Researcher: The target is a glyoxalase/bleomycin resistance protein/dioxygenase from Chloroflexus, with this sequence: MDEHPYAAAITFIPVTDLQASARCYADALGLPLVLDQGGIHIYRVARGGYLGLCQRTEPAIADDRLILTIVSSEVDAIYERLVAAGIATDGPPRENPRYRIYHFFARDPDGYRLEVQRFLHPFDEG

The starting design is a 66-residue minibinder: SNPNYFALIKEEEKVDDDGNRYVIKFFRQGDEILMAVFKYDKDGKWVSAAGYRLNDKGEFELIYKN

Folding the sequences together gives this model.
């Protein structure tokens, strides 16, 4: 019946202000808000993949140990919209031949690293 | 009705006296008008990108430039 017992994956990150995060994830990235439970918002990133935001009072950690990667064929269009929305980006999309991707990085309001990329090779999207 | 994703509404291109090329793209997000400006030098190399929002006085305010 079910070849794969897991229905979804959610990554939860602490955020300072859910409304500031919404300007990035909902408004600029266009992710649908699929759950609002007061201090928790969950956005759908892809089929079976979600980003959960937990509002906290302490500031977000500036440390870069986490990369939130979104895979899309529309890398250039997303880049241009993030620039227009005033989201910090690290320059235009470019190839990385070591990993065979076309990508760029951005920063959300708490300083979390975002990556928008497409693969330049076949990739099992589930 | 439109989704909550940005709609490109206009694009312009300008070249200054030094040969720098500016690609200017205007977007609508709900009731907001946003503008992205991408600068390339005379050799076509990317120089910078900046985002602006149209304020209540009809002026574009810089949000971010890298």
């Amino acid at each position: 019946m079910d070849e794969h017992p897991y229905a979804a994956a959610i990554t939860f990150i602490p955020v300072t202000d859910l409304q500031a995060s919404a300007r990035c994830y909902a408004d600029a990235l266009g992710l649908p808000l699929v759950l609002d439970q007061g201090g928790i918002h969950i956005y759908r990133v892809a089929r079976g993949g979600y980003l959960g935001l937990c509002q906290r009072t302490e500031p977000a950690i500036a440390d870069d140990r986490l990369i939130l990667t979104i895979v899309s064929s529309e890398v250039d269009a997303i880049y241009e919209r993030l620039v227009a929305a005033g989201i910090a980006t690290d320059g235009p999309p470019r190839e990385n031949p070591r990993y065979r991707i076309y990508h760029f990085f951005a920063r959300d309001p708490d300083g979390y690293r975002l990556e928008v990329q497409r693969f330049l090779h076949p990739f099992d999207e589930g | 009705s439109n989704p909550n994703y940005f709609a490109l509404i206009k694009e312009e291109e300008k070249v200054d006296d030094d040969g720098n090329r500016y690609v200017i793209k205007f977007f609508r997000q709900g009731d907001e008008i946003l503008m992205a400006v991408f600068k390339y030098d005379k050799d076509g190399k990317w120089v910078s990108a900046a985002g602006y929002r149209l304020n209540d006085k009809g002026e574009f305010e810089l949000i971010y430039k890298n």

Where do they meet?

Modeller: The binder's sheet lies against the target helix containing Y79 to A85 and the following loop, out to P92. The binder's N-terminal loop reaches toward a neighbouring patch around target D27 and A28. The structures are predictions, and every effect on binding comes from a computed assessment of the interface rather than an experiment.

Researcher: The first trial combines binder mutations K14P and Q29R. K14, on strand 1, has no lasting target contact, while Q29, on strand 2, rests against target D27. What happens?

Modeller: The modelled interaction gets much weaker. R29 only grazes target A85, and binder L34 and A36 lose touch with target A85 and V83, respectively. Losing the D27 contact may matter, and proline may disturb the strand, but this trial cannot separate the two.

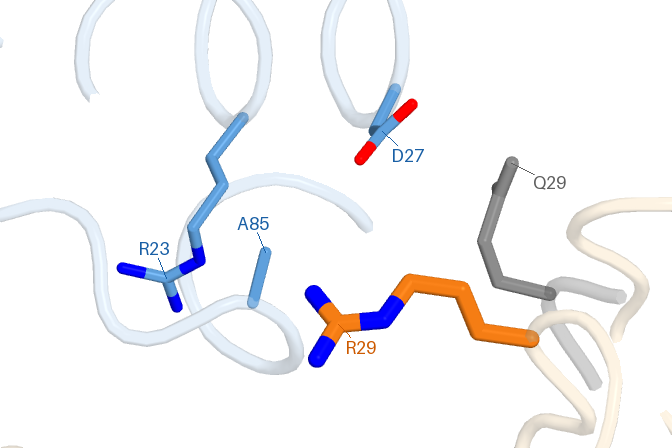
Q29R near target R23, D27 and A85, with the old side chain gray, the new one orange and target residues blue. Throughout, dashed lines are the polar contacts of just the one model drawn; the text goes by what most predictions agree on, which may be fewer bonds.

Researcher: Binder Y5, in the N-terminal loop, just brushes target R81. What does Y5R do?

Modeller: The modelled interaction is about as strong as before, so the starting design stays. R5 finds no stable partner, which suggests that the tyrosine's light contact contributes little in this design.

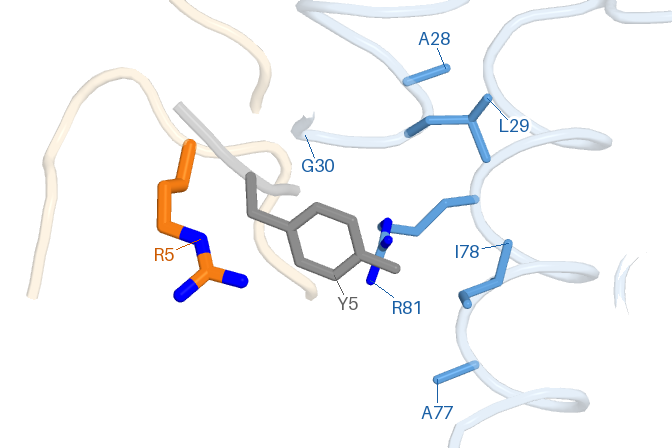
Y5R with target A28, L29, G30, A77, I78 and R81.

Researcher: On strand 2, binder F27 lies against target E80, R81 and A84. How does F27M fare?

Modeller: It is far less likely to bind, by the model, and has no reliable placement on the target. A flexible methionine probably cannot replace the broad, rigid ring against the helix.

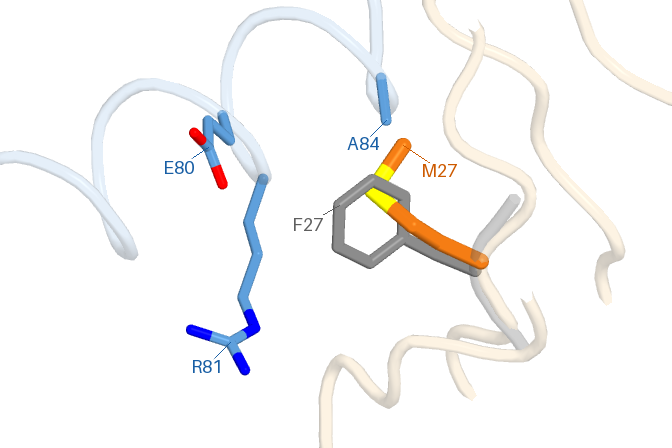
F27M laid onto the earlier design's pose, with target E80, R81 and A84.

Researcher: What about F27Y at that position, together with Y64S? Binder Y64, on strand 5, touches target G86 and A88.

Modeller: The modelled interaction gets stronger, making this the best design so far, and both mutations carry forward. Y27 keeps contact with target R81 and A84, while S64 touches G86 and hydrogen-bonds to the V83 backbone. Binder F6 also gains a backbone hydrogen bond with target D27. Either mutation could be responsible.

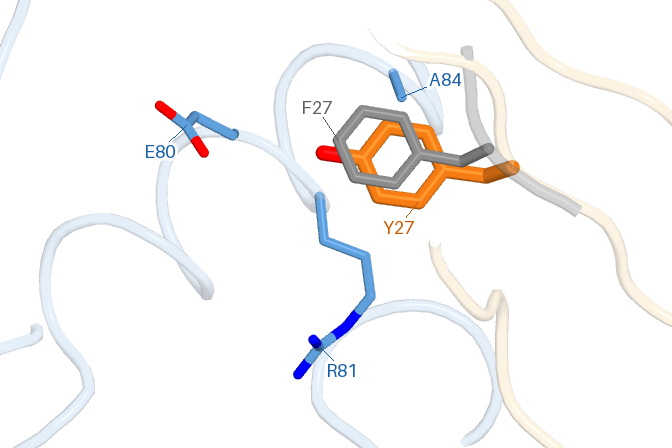
F27Y beside target E80, R81 and A84.

Researcher: In that design, binder Q29 hydrogen-bonds to target D27, and binder A36, on strand 3, sits against target A84. What comes of Q29R with A36L?

Modeller: By the model, binding becomes much less likely, and no dependable complex emerges. Leucine may crowd the helix, arginine may break the polar contact, or both.

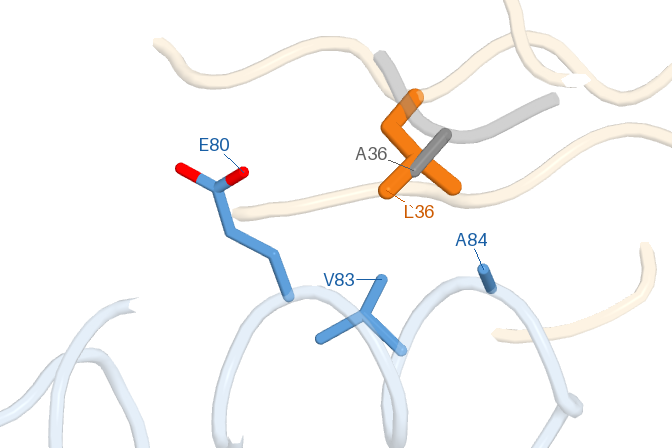
A36L with target E80, V83 and A84.

Researcher: Binder Y27 contacts target R81 and A84. What if Y27F restores the phenylalanine?

Modeller: The modelled interaction is essentially unchanged, and Y27 stays. F27 covers target E80, R81 and A84, so the hydroxyl seems dispensable. This variant differs from the start only by Y64S, which points to the serine as the source of the earlier gain, perhaps through its hydrogen bond to the target backbone.

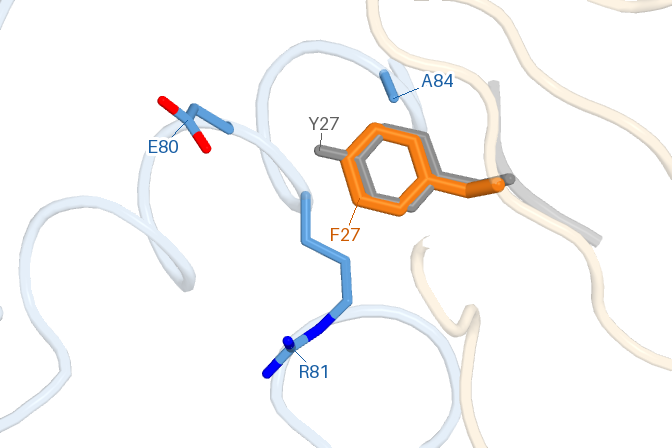
Y27F beside target E80, R81 and A84.

Researcher: The next trial pairs L34M with A50V. Binder L34, on strand 3, meets target A84 and A85, and binder A50, on strand 4, skims target V83. The result?

Modeller: A weaker modelled interaction than the best design so far. M34 keeps only A84, and V50 still just skims V83. Binder S64 and N66 lose hydrogen bonds to target V83 and T89, respectively. Either substitution might alter how the sheet's edge sits.

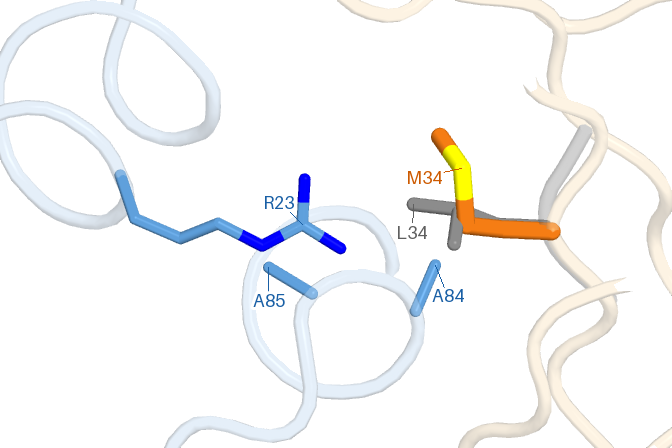
L34M with target R23, A84 and A85.

Researcher: Binder K25, on strand 2, forms a salt bridge with target E80. What does K25Y do?

Modeller: It makes the design far less likely to bind, by the model, with no trustworthy docked arrangement. Tyrosine has no positive charge to offer the glutamate, so the missing salt bridge is a plausible cause.

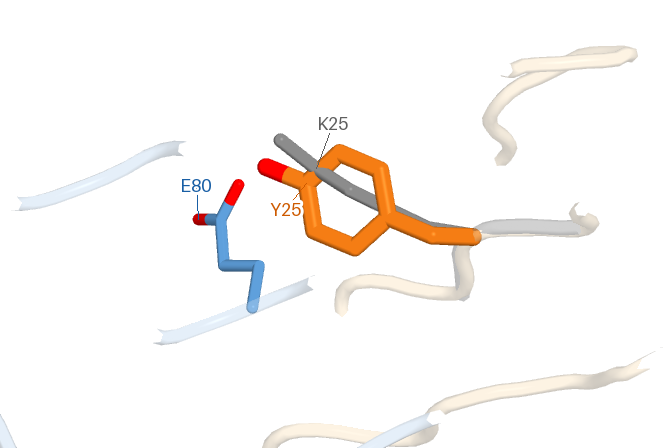
K25Y laid onto the earlier design's pose, with target E80.

Researcher: And A50S, where the binder's alanine lightly touches target V83?

Modeller: The modelled interaction holds about level, and the mutation is not kept. Serine makes the same glancing contact, so this position appears peripheral enough to accept a small polar group.

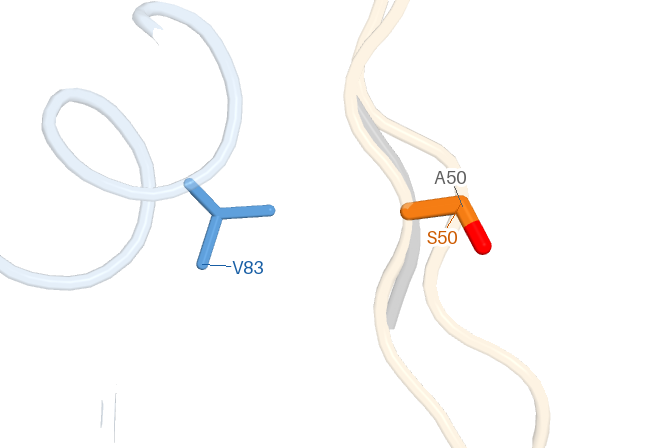
A50S beside target V83.

Researcher: Binder F38, on strand 3, nestles against target Y79, E80 and V83. How does F38W compare?

Modeller: The modelled interaction becomes much weaker. Tryptophan keeps those neighbours and even hydrogen-bonds to Y79, but the binder shifts, and its Y5 loses target G30 and R81 while its F6 loses R23. The larger ring seems to fit only at a cost elsewhere.

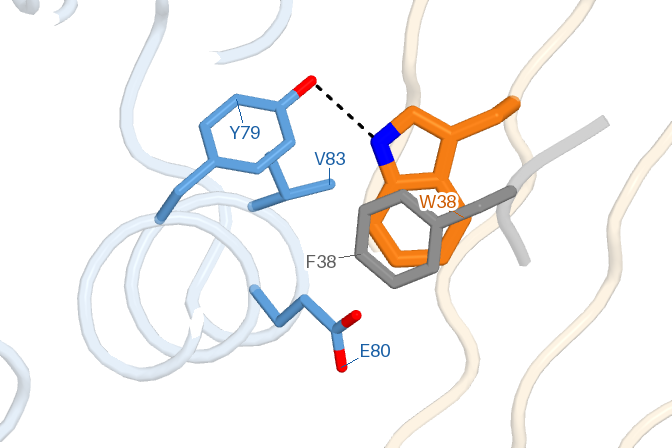
F38W with target Y79, E80 and V83.

Researcher: What about A36R alone, replacing the binder alanine that faces target A84?

Modeller: That variant is much less likely to bind, by the model, which cannot place it with confidence. The sheet probably lies too close to the helix for a long side chain. That also fits the trial containing A36L.

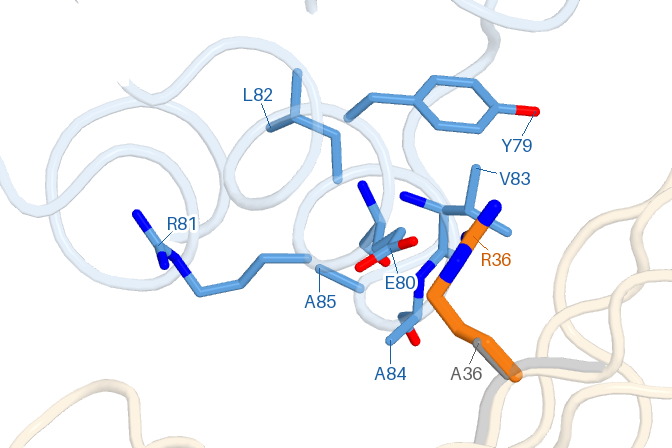
A36R laid onto the earlier design's pose, with target Y79 through A85.

Researcher: Back to binder F38 and its contacts with target Y79, E80 and V83. What does F38N give?

Modeller: A far weaker modelled interaction. Asparagine hydrogen-bonds to Y79 but gives up E80 and V83, and the binder moves, shedding contacts made by its Y5. With both larger and smaller replacements faring poorly, phenylalanine's shape appears to matter more than an added hydrogen bond.

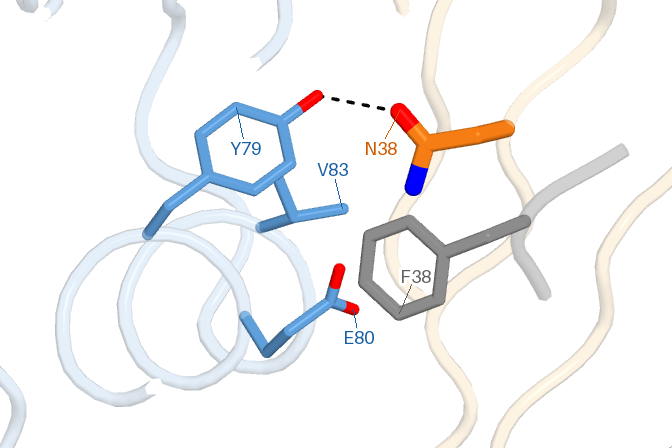
F38N with target Y79, E80 and V83.

Researcher: Binder loop residue F6 touches target R23, D27, R81 and A85, with a backbone-to-backbone hydrogen bond to D27. What happens with F6Y?

Modeller: It is about equally likely to bind, by the model, so F6 stays. Tyrosine keeps the backbone bond and all those neighbours except R23, suggesting that this contact is not essential.

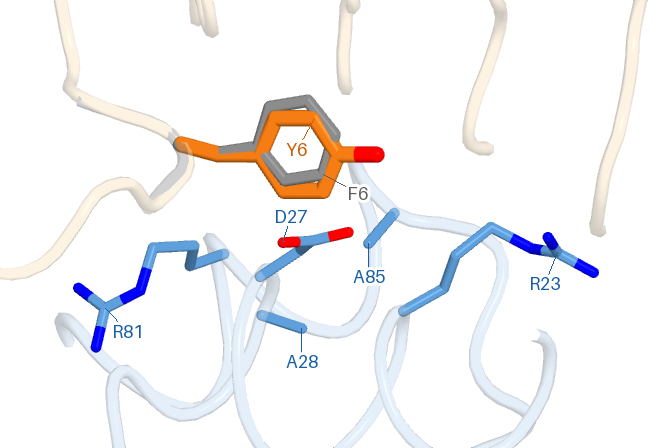
F6Y among target R23, D27, A28, R81 and A85.

Researcher: How does Q29R behave by itself, given the binder glutamine's hydrogen bond to target D27?

Modeller: The modelled interaction gets weaker. Despite their opposite charges, R29 hardly reaches D27, and binder F6 loses its backbone bond to that residue. Glutamine's length and hydrogen-bonding geometry probably suit this spot better, and nearby target R23 may repel another arginine.

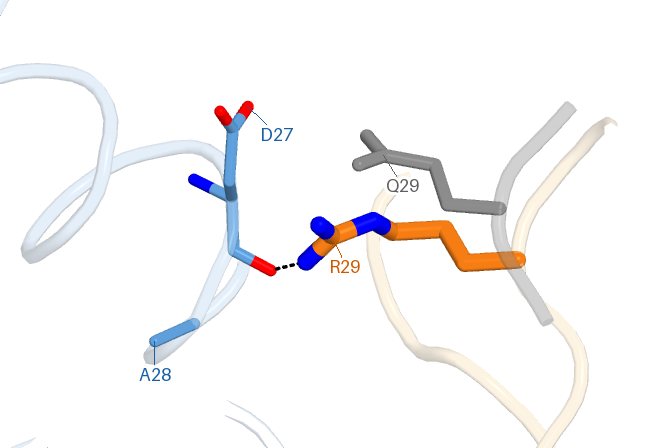
Q29R beside target D27 and A28.

Researcher: Next are K25D and G51I together. Binder K25 pairs with target E80, while binder G51, on strand 4, grazes target V83 and A84. What follows?

Modeller: Binding is far less likely, by the model, and the binder's position becomes uncertain. Aspartate would put a negative charge beside E80, and isoleucine adds bulk where there is no side chain. Either could be enough.

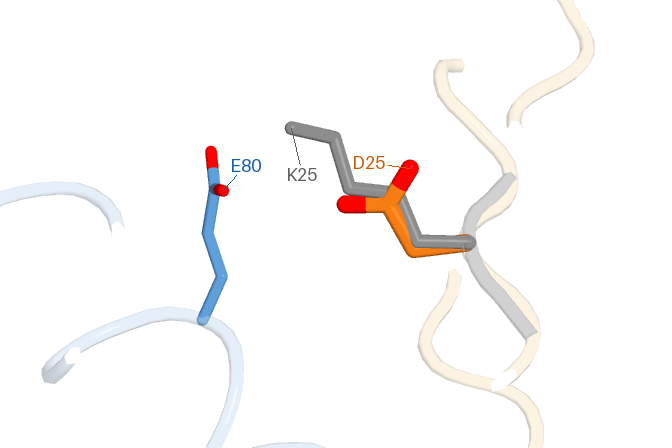
K25D laid onto the earlier design's pose, with target E80.

Researcher: What about F6K with A50V? Binder F6 sits among target R23, D27, R81 and A85, and binder A50 brushes target V83.

Modeller: The modelled interaction gets much weaker. K6 holds no consistent contact, the binder shifts, and its Q29 loses the hydrogen bond to target D27. V50 remains marginal. Putting a charge in place of the nonpolar ring is a plausible cause, though neither mutation is tested alone.

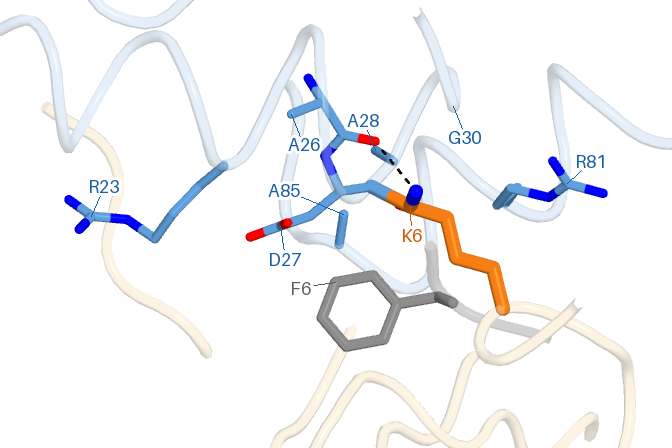
F6K with target R23, A26, D27, A28, G30, R81 and A85.

Researcher: Another trial changes two binder loops, with N2W and W46I. N2 lightly touches target A26, G30, L31 and P32, and W46 lies on target G91 and P92. How does it fare?

Modeller: By the model, it is much less likely to bind. W2 settles against target I78 and R81, binder Y5 and F6 lose some contacts, and I46 retains only P92. A rearranged N-terminal loop and poorer coverage of the target loop could both contribute.

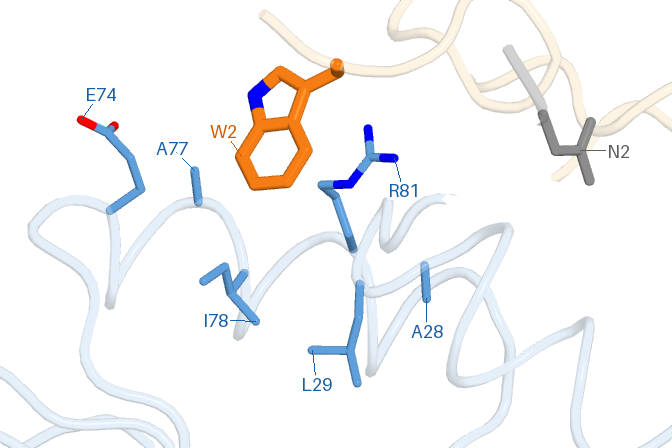
N2W, with the old binder laid onto the new pose, near target A28, L29, E74, A77, I78 and R81.

Researcher: What does F6I do, replacing the binder ring that contacts target R23, D27, R81 and A85?

Modeller: The modelled interaction gets stronger, and this becomes the best design so far. I6 keeps the backbone bond to D27 and fits against target D27, A28 and A85. Binder N2 gains hydrogen bonds to target A26 and D27, and binder Y5 hydrogen-bonds to target R81. The compact, branched side chain may let the whole loop settle more favorably.

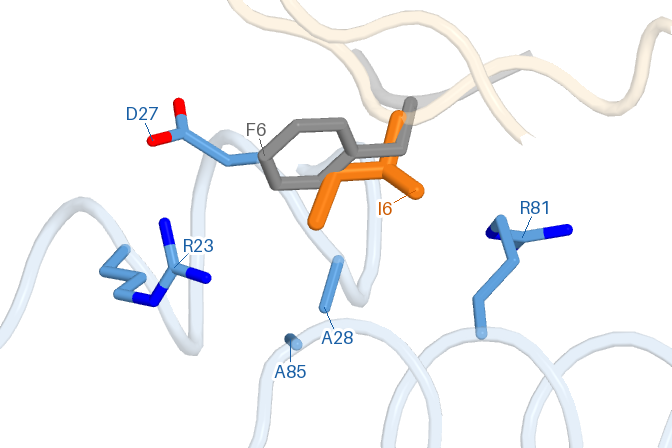
F6I among target R23, D27, A28, R81 and A85.

Researcher: Binder N2 now hydrogen-bonds to target D27 and the backbone of A26. What about N2E?

Modeller: The modelled interaction weakens, and E2 makes no persistent contact. Glutamate cannot donate hydrogen bonds as asparagine's amide does, and D27 probably repels it.

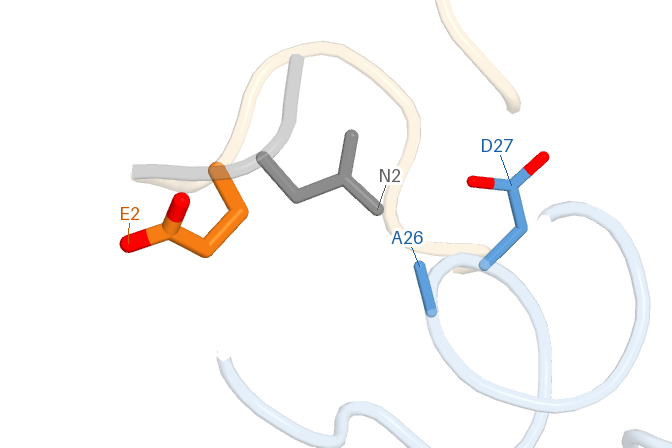
N2E beside target A26 and D27.

Researcher: Which design is best overall?

Modeller: The one carrying F6I, F27Y and Y64S. Its modelled interaction is much stronger than the starting design's, and its interface is predicted with confidence. Its sequence is: SNPNYIALIKEEEKVDDDGNRYVIKFYRQGDEILMAVFKYDKDGKWVSAAGYRLNDKGEFELISKN

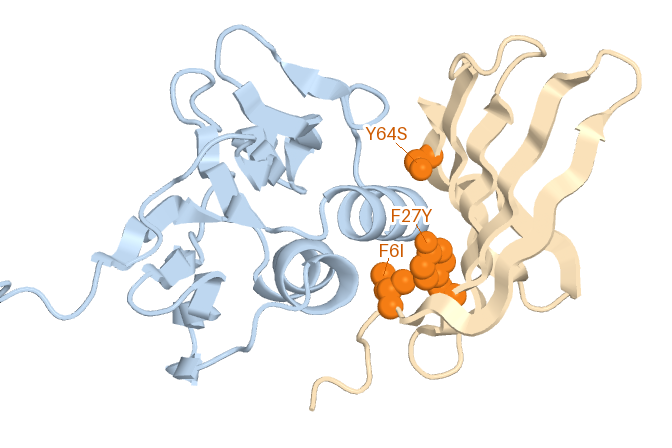
The final complex, with the target pale blue, the binder pale orange and side chains that differ from the start as orange spheres.

Researcher: So what does this target want from a binder?

Modeller: Along the target helix, the predictions favor a lysine at binder position 25 to pair with target E80, phenylalanine or tyrosine at 27 over R81 and A84, and phenylalanine at 38 against Y79, E80 and V83. They also favor a small alanine at 36 and a serine at 64 that reaches the target backbone. Binder L34 and W46 look worth keeping, although that evidence comes from paired mutations.

Around target D27, the predictions favor isoleucine at binder position 6 and neutral amides that can donate hydrogen bonds, asparagine at 2 and glutamine at 29. They argue against glutamate at 2, arginine at 29, bulk at 36, a larger ring or a small polar residue at 38, and giving up either the charge at 25 or the ring at 27.